The target is a flavodoxin/nitric oxide synthase from Spirochaetaceae, possibly a single domain of that protein.

Target sequence: MNICVLFFGAARHAKMLEISKSLAKGLESQGGHTVQIINGDTETEKKLSMFHYIAVGAPSTGFFGGKIADNVTGFLQNGGMVSGKRCFAFTIKSGLRNLKTLQTLMKTMEREGMYLKVSNIIGSTEEAERIGAKLHVEQ

Starting minibinder sequence: QQQQHHRRRRRKRKRLMKLVEEFQAELEKGDEEALERLLQAIEKAAEDEEDAELAELARWQLERRRRQQ

Predicted complex (target, then binder):
Amino acid sequence: MNICVLFFGAARHAKMLEISKSLAKGLESQGGHTVQIINGDTETEKKLSMFHYIAVGAPSTGFFGGKIADNVTGFLQNGGMVSGKRCFAFTIKSGLRNLKTLQTLMKTMEREGMYLKVSNIIGSTEEAERIGAKLHVEQ
Amino acid sequence: QQQQHHRRRRRKRKRLMKLVEEFQAELEKGDEEALERLLQAIEKAAEDEEDAELAELARWQLERRRRQQ
């Protein structure tokens, strides 16, 4: 399966990158997958149509949390045909209202038509790797 | 002792994350009874505020799944 881990860093780039690498490592450990990590803040020309499964990660923004950066929607709209694709939503455990942040990300992905069944708040690279190893990416 | 307290906290977190992982796997399968059982275990295991968000996430995911059916 061709898999994408699309992350947005905002003020938490280093943490989001490390978590995304570990999630990708977990996905690769399943065998039979090619996993590409895409930085959604800088690789805005990348298309998503070739991926069978898309993990989307974004950290909290705003003082009280619960929000995500505006460029997440723009990337998904510009990235090609994401409607109907299986996906995973994640945020990192940081500060306040991580659940609300994740819910906002999920709503953003669903507005673009993505098929979203599971999501998580990830607290460490160890957790990310274990989650990646167990994600069900095939229909 | 401090070392014992730290080890106990790490063990609790590890147990909670295993339950969350099992719950996420059952969300894919759609086994309602397994989801209810795992949710109750997650809510019991998430005793402190730091872990409470994972329990809230699990409950919210199950309720969301039911609304979509």

All structures and binding effects here are model predictions, and experiments might show something different.

## Candidate 1

The starting design is the first reference. Its Glu49, in helix 3, makes no steady contact with the target. What does Glu49Pro do?

Result: Predicted affinity is higher, and this candidate becomes the reference. Pro49 makes no steady contact either, but the binder's Glu53 now packs against the target's Leu99. Proline restricts the backbone and may help position helix 3, though the contacts alone do not establish a cause.

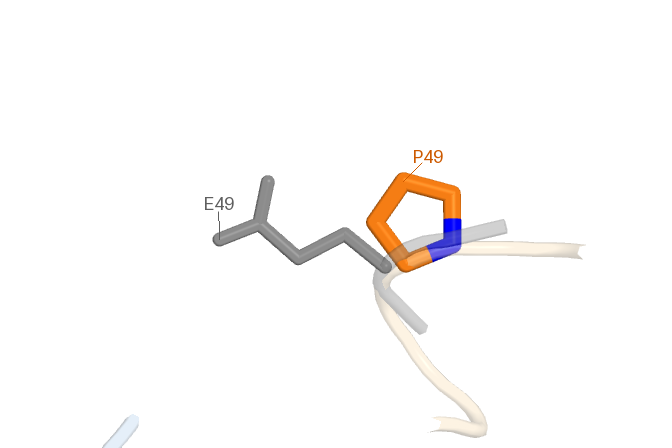
Glu49Pro, with the old side chain gray and the new one orange; target residues, blue in these close-ups, are too distant to appear. Each close-up shows one of several predicted models, with close polar atoms joined by dashes; the text follows the consensus of the predictions, so the two can differ.

## Candidate 2

The binder's Lys14, in helix 1, only grazes the target's Glu126. In helix 3, Trp60 rests on the target's Gln103 and Met106, while Arg64 packs against Met106, forms a salt bridge with Glu110 and hydrogen-bonds to the Leu116 backbone. How do Lys14Glu, Trp60Thr and Arg64Leu fare together?

Result: Computed binding goes down sharply, and the reference stays. The binder cannot be placed reliably on the target. Losing both a broad ring and a charged anchor is a plausible cause, but the edits cannot be judged separately.

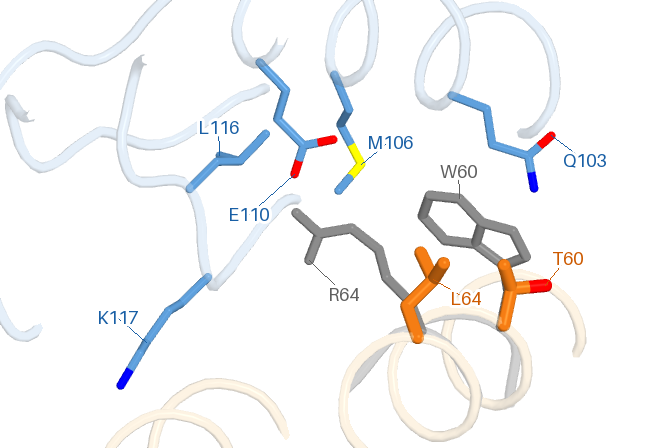
Arg64Leu and Trp60Thr overlaid on the reference pose, near the target's Gln103, Met106, Glu110 and Leu116.

## Candidate 3

Leu54, in binder helix 3, lightly brushes the target's Asn120 and Ile121. What follows from Leu54Lys?

Result: Computed binding goes up, making this the new reference. Lys54 hydrogen-bonds to Asn120 and the Ile121 backbone and forms a salt bridge with the target's Glu127, while the binder's Arg13 and Met17 lose their hold on that glutamate. A long side chain with a positive tip seems to suit this polar spot better than leucine.

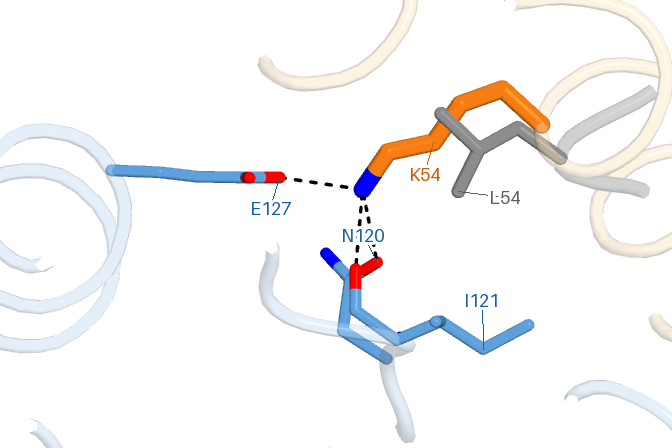
Leu54Lys beside the target's Asn120, Ile121 and Glu127.

## Candidate 4

Gln61, in binder helix 3, hydrogen-bonds to both the side chain and the backbone of Ser119, in a target strand. What is the effect of Gln61Asn?

Result: Predicted affinity is much lower, so the edit is dropped. Asn61 keeps the bond to the serine side chain but loses the one to its backbone. Asparagine offers the same amide on an arm one carbon shorter, so reach is the likely problem.

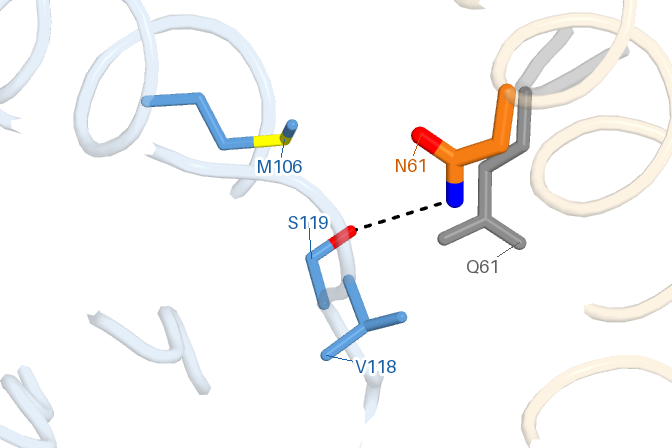
Gln61Asn with the target's Met106, Val118 and Ser119.

## Candidate 5

The binder's Arg64 engages the target's Met106, Glu110 and Leu116 backbone. What happens with Arg64Met alone?

Result: There is a large drop in predicted affinity, and the reference is unchanged. Met64 finds no steady partner. Methionine is long and flexible, but it has neither the charge to pair with Glu110 nor a donor for a backbone hydrogen bond, which probably explains the loss.

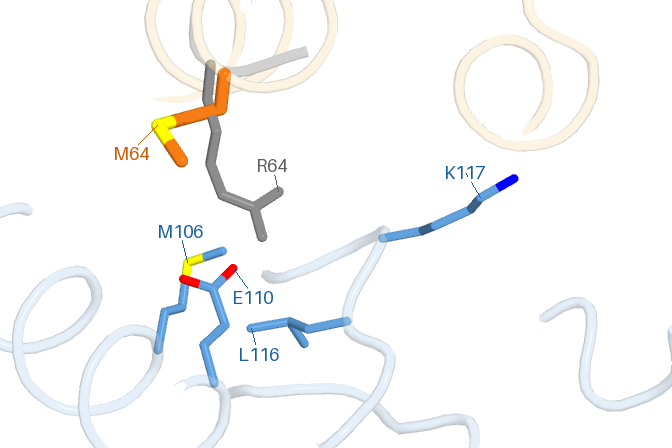
Arg64Met near the target's Met106, Glu110 and Leu116.

## Candidate 6

Ala25, in binder helix 1, has no steady target contact. In helix 3, the backbone of Glu50 hydrogen-bonds to the target's Lys93, and Trp60 lies against Gln103 and Met106. What comes of combining Ala25Asp, Glu50Asp and Trp60Tyr?

Result: Predicted affinity is higher, and all three edits enter the reference. Asp25 hydrogen-bonds to the target's His136, Asp50 only skims Lys93, and Tyr60 preserves the ring packing. The binder's Glu28, Glu53 and Gln68 also gain hydrogen bonds, to the target's His136 backbone, Leu99 backbone and Glu110 respectively. These added polar contacts may account for the gain, but no single edit can take the credit.

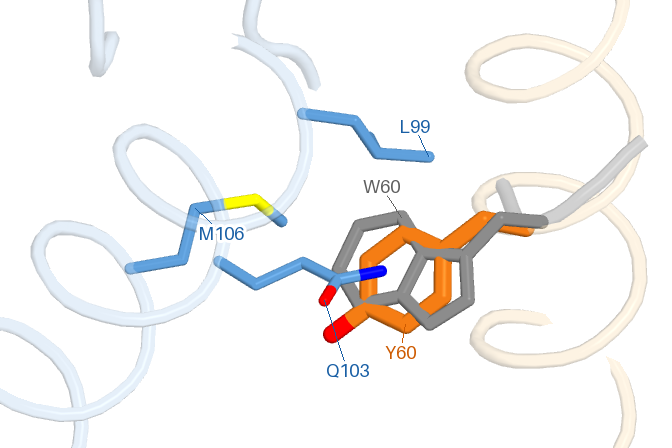
Trp60Tyr beside the target's Leu99, Gln103 and Met106.

## Candidate 7

Glu21, in binder helix 1, forms salt bridges with Arg130 and Lys134 on a target helix. How does Glu21Asp compare?

Result: Computed binding is about the same, and the reference keeps Glu21. Asp21 retains the salt bridges and also packs against Arg130. The long, flexible target side chains can presumably adjust to either acid.

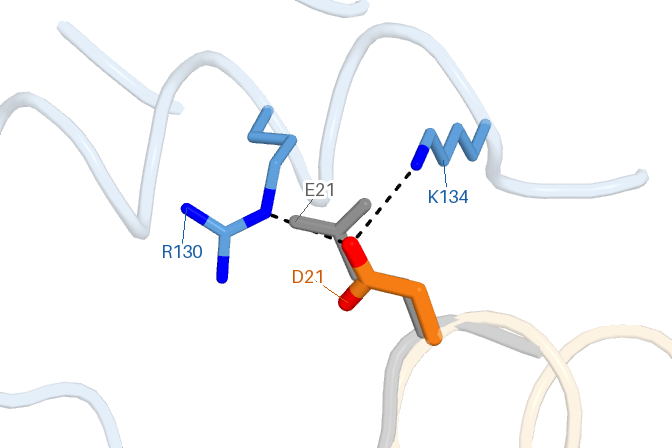
Glu21Asp facing the target's Arg130 and Lys134.

## Candidate 8

Ile42 and Glu43, in binder helix 2, have no steady target partners. Arg64 now packs against the target's Met106 and Leu116, alongside its salt bridge and backbone hydrogen bond. What do Ile42Val, Glu43Lys and Arg64Ile do together?

Result: Computed binding goes far down, and none of the edits is kept. No dependable pose emerges. Candidate 5 makes the loss of arginine the leading suspect, although the helix 2 edits could also disturb the binder's fold.

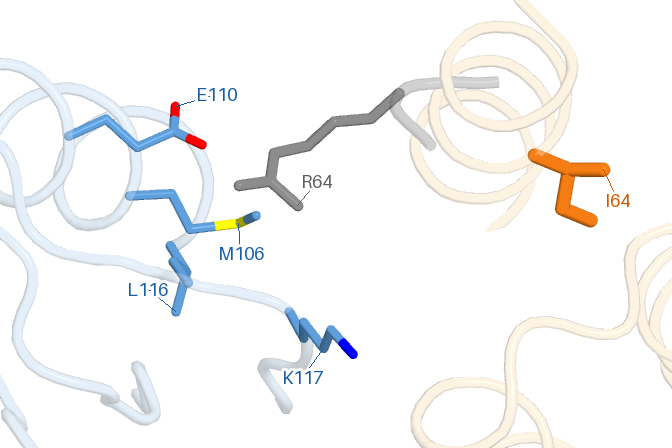
Arg64Ile superimposed on the reference pose, with the target's Met106, Glu110 and Leu116.

## Candidate 9

Glu28, in binder helix 1, forms a salt bridge with the target's Arg86, packs against Val118 and His136, and hydrogen-bonds to the His136 backbone. What does Glu28Gln change?

Result: Predicted affinity hardly moves, so the reference stands. Gln28 gives up the salt bridge but keeps the other contacts, adding packing against the target's Leu135 and a hydrogen bond to the Lys134 backbone. These additions may offset the lost charge.

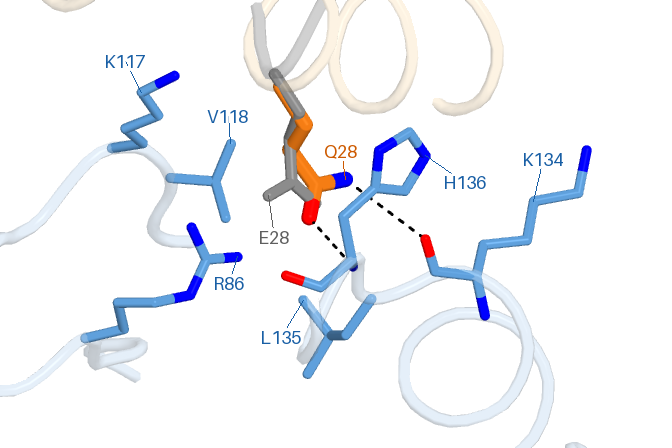
Glu28Gln among the target's Arg86, Val118, Lys134, Leu135 and His136.

## Candidate 10

In the current reference, the binder's Gln61 still bonds to the side chain and backbone of the target's Ser119. How does Gln61Asn fare in this setting?

Result: Predicted affinity is lower, though by less than in candidate 4, and Gln61 stays. Asn61 again misses the Ser119 backbone, and this time the binder's Gln24 loses its bond to that backbone too. The repeat supports the idea that position 61 needs glutamine's length.

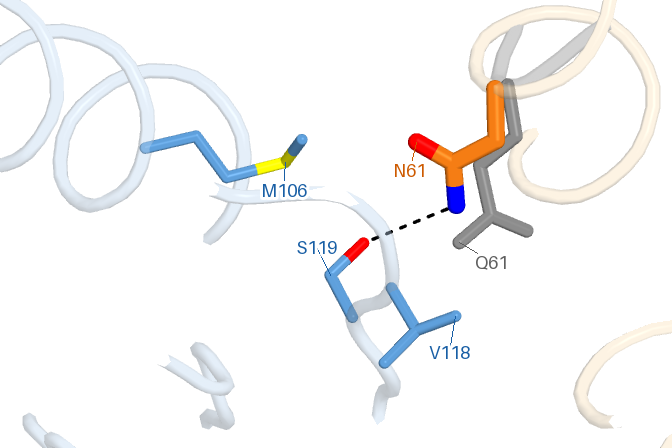
Gln61Asn next to the target's Val118 and Ser119.

## Candidate 11

The binder's Arg64 spans the target's Met106, Glu110 and Leu116. What is the outcome of Arg64Ile by itself?

Result: Computed binding goes down steeply, and the arginine is retained. Ile64 makes only glancing contact with those residues. The binder's Gln68 trades its bond to Glu110 for contacts with the target's Tyr115 and Leu116 backbone. As with methionine, a hydrophobic side chain appears unable to replace arginine's polar interactions.

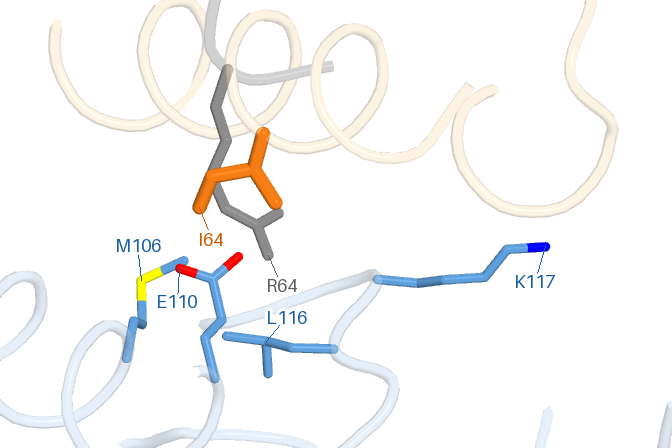
Arg64Ile opposite the target's Met106, Glu110 and Leu116.

## Candidate 12

Gln24, in binder helix 1, hydrogen-bonds to the backbone of the target's Ser119. What does Gln24Asn do?

Result: Predicted affinity is essentially unchanged, and the reference keeps Gln24. Asn24 packs against the target's Val118 in place of making the hydrogen bond, and the binder's Gln61 loses its bond to the Ser119 side chain. Those bonds seem less important than the link from Gln61 to the backbone, or else the new packing compensates.

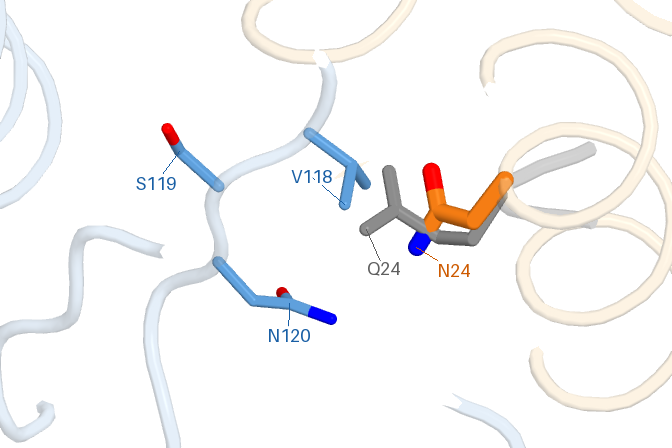
Gln24Asn alongside the target's Val118, Ser119 and Asn120.

## Candidate 13

The binder's Glu28 pairs with the target's Arg86, rests on Val118 and His136, and bonds to the His136 backbone. What is the effect of Glu28Asp?

Result: Computed binding goes down, and the edit is not carried forward. Asp28 forms salt bridges with the target's Arg86 and Lys117 and still touches His136, but loses the Val118 packing and the backbone bond. Since neutral glutamine is tolerated here, length seems to matter more than charge.

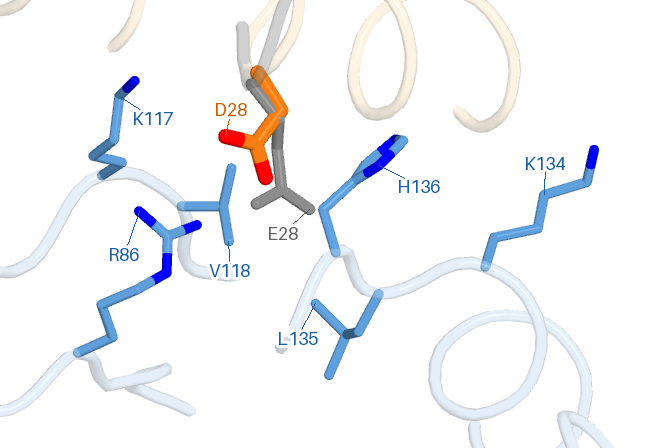
Glu28Asp with the target's Arg86, Lys117, Val118 and His136.

## Candidate 14

The binder's Tyr60 lies against Gln103 and Met106 on a target helix. What happens when Tyr60Trp restores the original residue?

Result: Computed binding holds about level, and Tyr60 remains. Trp60 packs against the same residues, although the binder's Gln68 loses its bond to the target's Glu110. Either ring appears to cover this patch, suggesting that the gain in candidate 6 comes mainly from Ala25Asp, Glu50Asp or both.

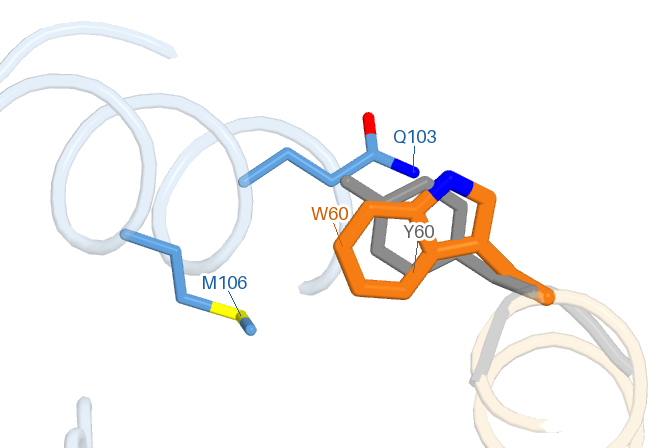
Tyr60Trp against the target's Gln103 and Met106.

## Candidate 15

Arg37, in binder helix 2, has no steady contact with the target. How does Arg37Ala fare?

Result: There is no clear change in predicted affinity, and the reference stays. Ala37 is also away from the interface, and alanine suits a helix, so the edit probably disturbs little.

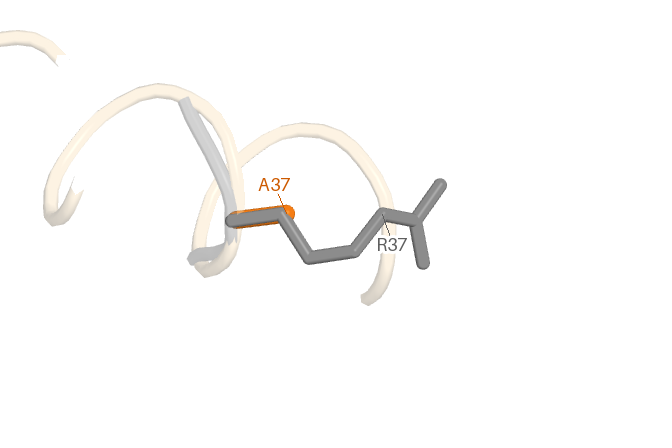
Arg37Ala, with no target residue near enough to be drawn.

## Candidate 16

Leu27, in binder helix 1, packs against Val118 in a target strand. What follows from Leu27Tyr?

Result: Predicted affinity is far lower, so Leu27 is kept. Tyr27 touches both Val118 and the target's Lys117, but other contacts vanish. The binder's Gln24 and Glu28 lose their bonds to the target's Ser119 and His136 backbones, and Glu53 comes off Ile121. The larger ring may wedge the binder out of position.

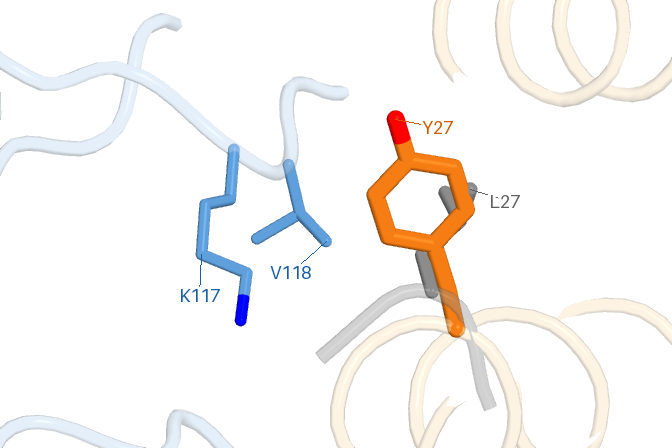
Leu27Tyr beside the target's Lys117 and Val118.

## Candidate 17

The binder's Gln24 bonds to the target's Ser119 backbone, and Arg64 engages Met106, Glu110 and Leu116. Leu57, in helix 3, nestles against the target's Leu99, Leu102 and Asn120. What do Gln24Arg, Leu57Ser and Arg64Lys do in combination?

Result: Computed binding goes down by a wide margin, leaving the reference in place. The binding pose is too uncertain to assign contacts. Serine would leave a hydrophobic patch poorly covered, and lysine keeps arginine's charge without its broad hydrogen-bonding group. Either could contribute, as could Arg24.

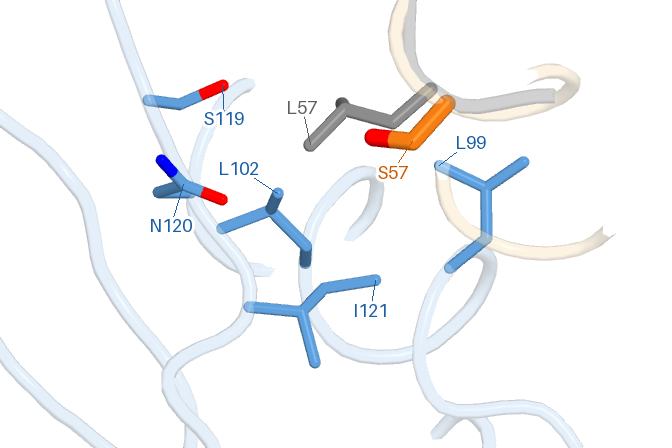
Leu57Ser laid over the reference pose, near the target's Leu99, Leu102, Asn120 and Ile121.

## Candidate 18

Glu53, in binder helix 3, hydrogen-bonds to the target's Asn98 side chain and the backbones of Asn98 and Leu99, and packs against Asn98 and Ile121. What does Glu53Trp do?

Result: Predicted affinity is much lower, and the edit is discarded. Trp53 keeps only the Ile121 packing, and the binder's Lys54 loses its links to the target's Asn120, Ile121 and Glu127. Glutamate probably caps exposed backbone amides at the start of a target helix. Tryptophan cannot accept those bonds, and its bulk may displace the neighboring lysine.

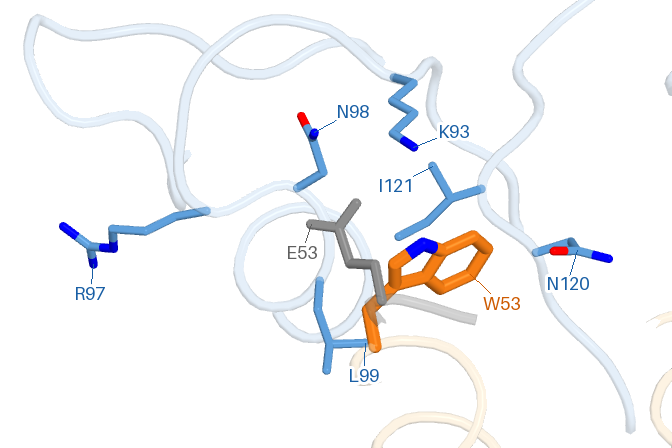
Glu53Trp among the target's Asn98, Leu99, Asn120 and Ile121.

## The best design and what the target wants

The best design is candidate 6, which carries Ala25Asp, Glu49Pro, Glu50Asp, Leu54Lys and Trp60Tyr. Its predicted affinity is much higher than that of the starting design, and its interface is modelled with confidence.

Final sequence: QQQQHHRRRRRKRKRLMKLVEEFQDELEKGDEEALERLLQAIEKAAEDPDDAEKAELARYQLERRRRQQ

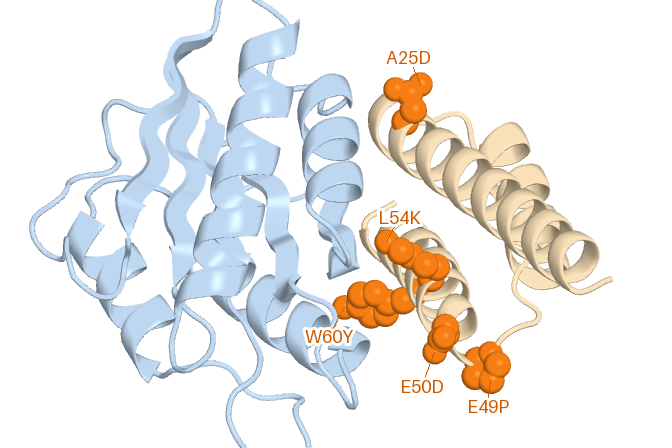
The whole final complex, with the target pale blue, the binder pale orange and the side chains that differ from the start as orange spheres.

Along binder helix 3, the predictions favor polar side chains that reach the target's backbone. These are Glu53 for the target's Asn98 and Leu99, Lys54 for Ile121 and nearby Glu127, Gln61 for Ser119, and Arg64 for Leu116 and nearby Glu110. Between them, Leu57 covers the target's Leu99 and Leu102, though it is never tested alone, and either tyrosine or tryptophan at position 60 covers Gln103 and Met106. Proline is favored at position 49.

In binder helix 1, the predictions favor leucine at position 27 against the target's Val118, and glutamate or glutamine at 28 to reach Val118 and His136. Either acid at 21 pairs with the target's Arg130 and Lys134, and either amide serves at 24. The binder's Asp25 adds a bond to His136, but its effect is not separated from that of Asp50.

The changes to avoid, as modelled, are hydrophobic replacements for the binder's Arg64, shorter side chains at positions 28 and 61, and bulky rings at 27 and 53.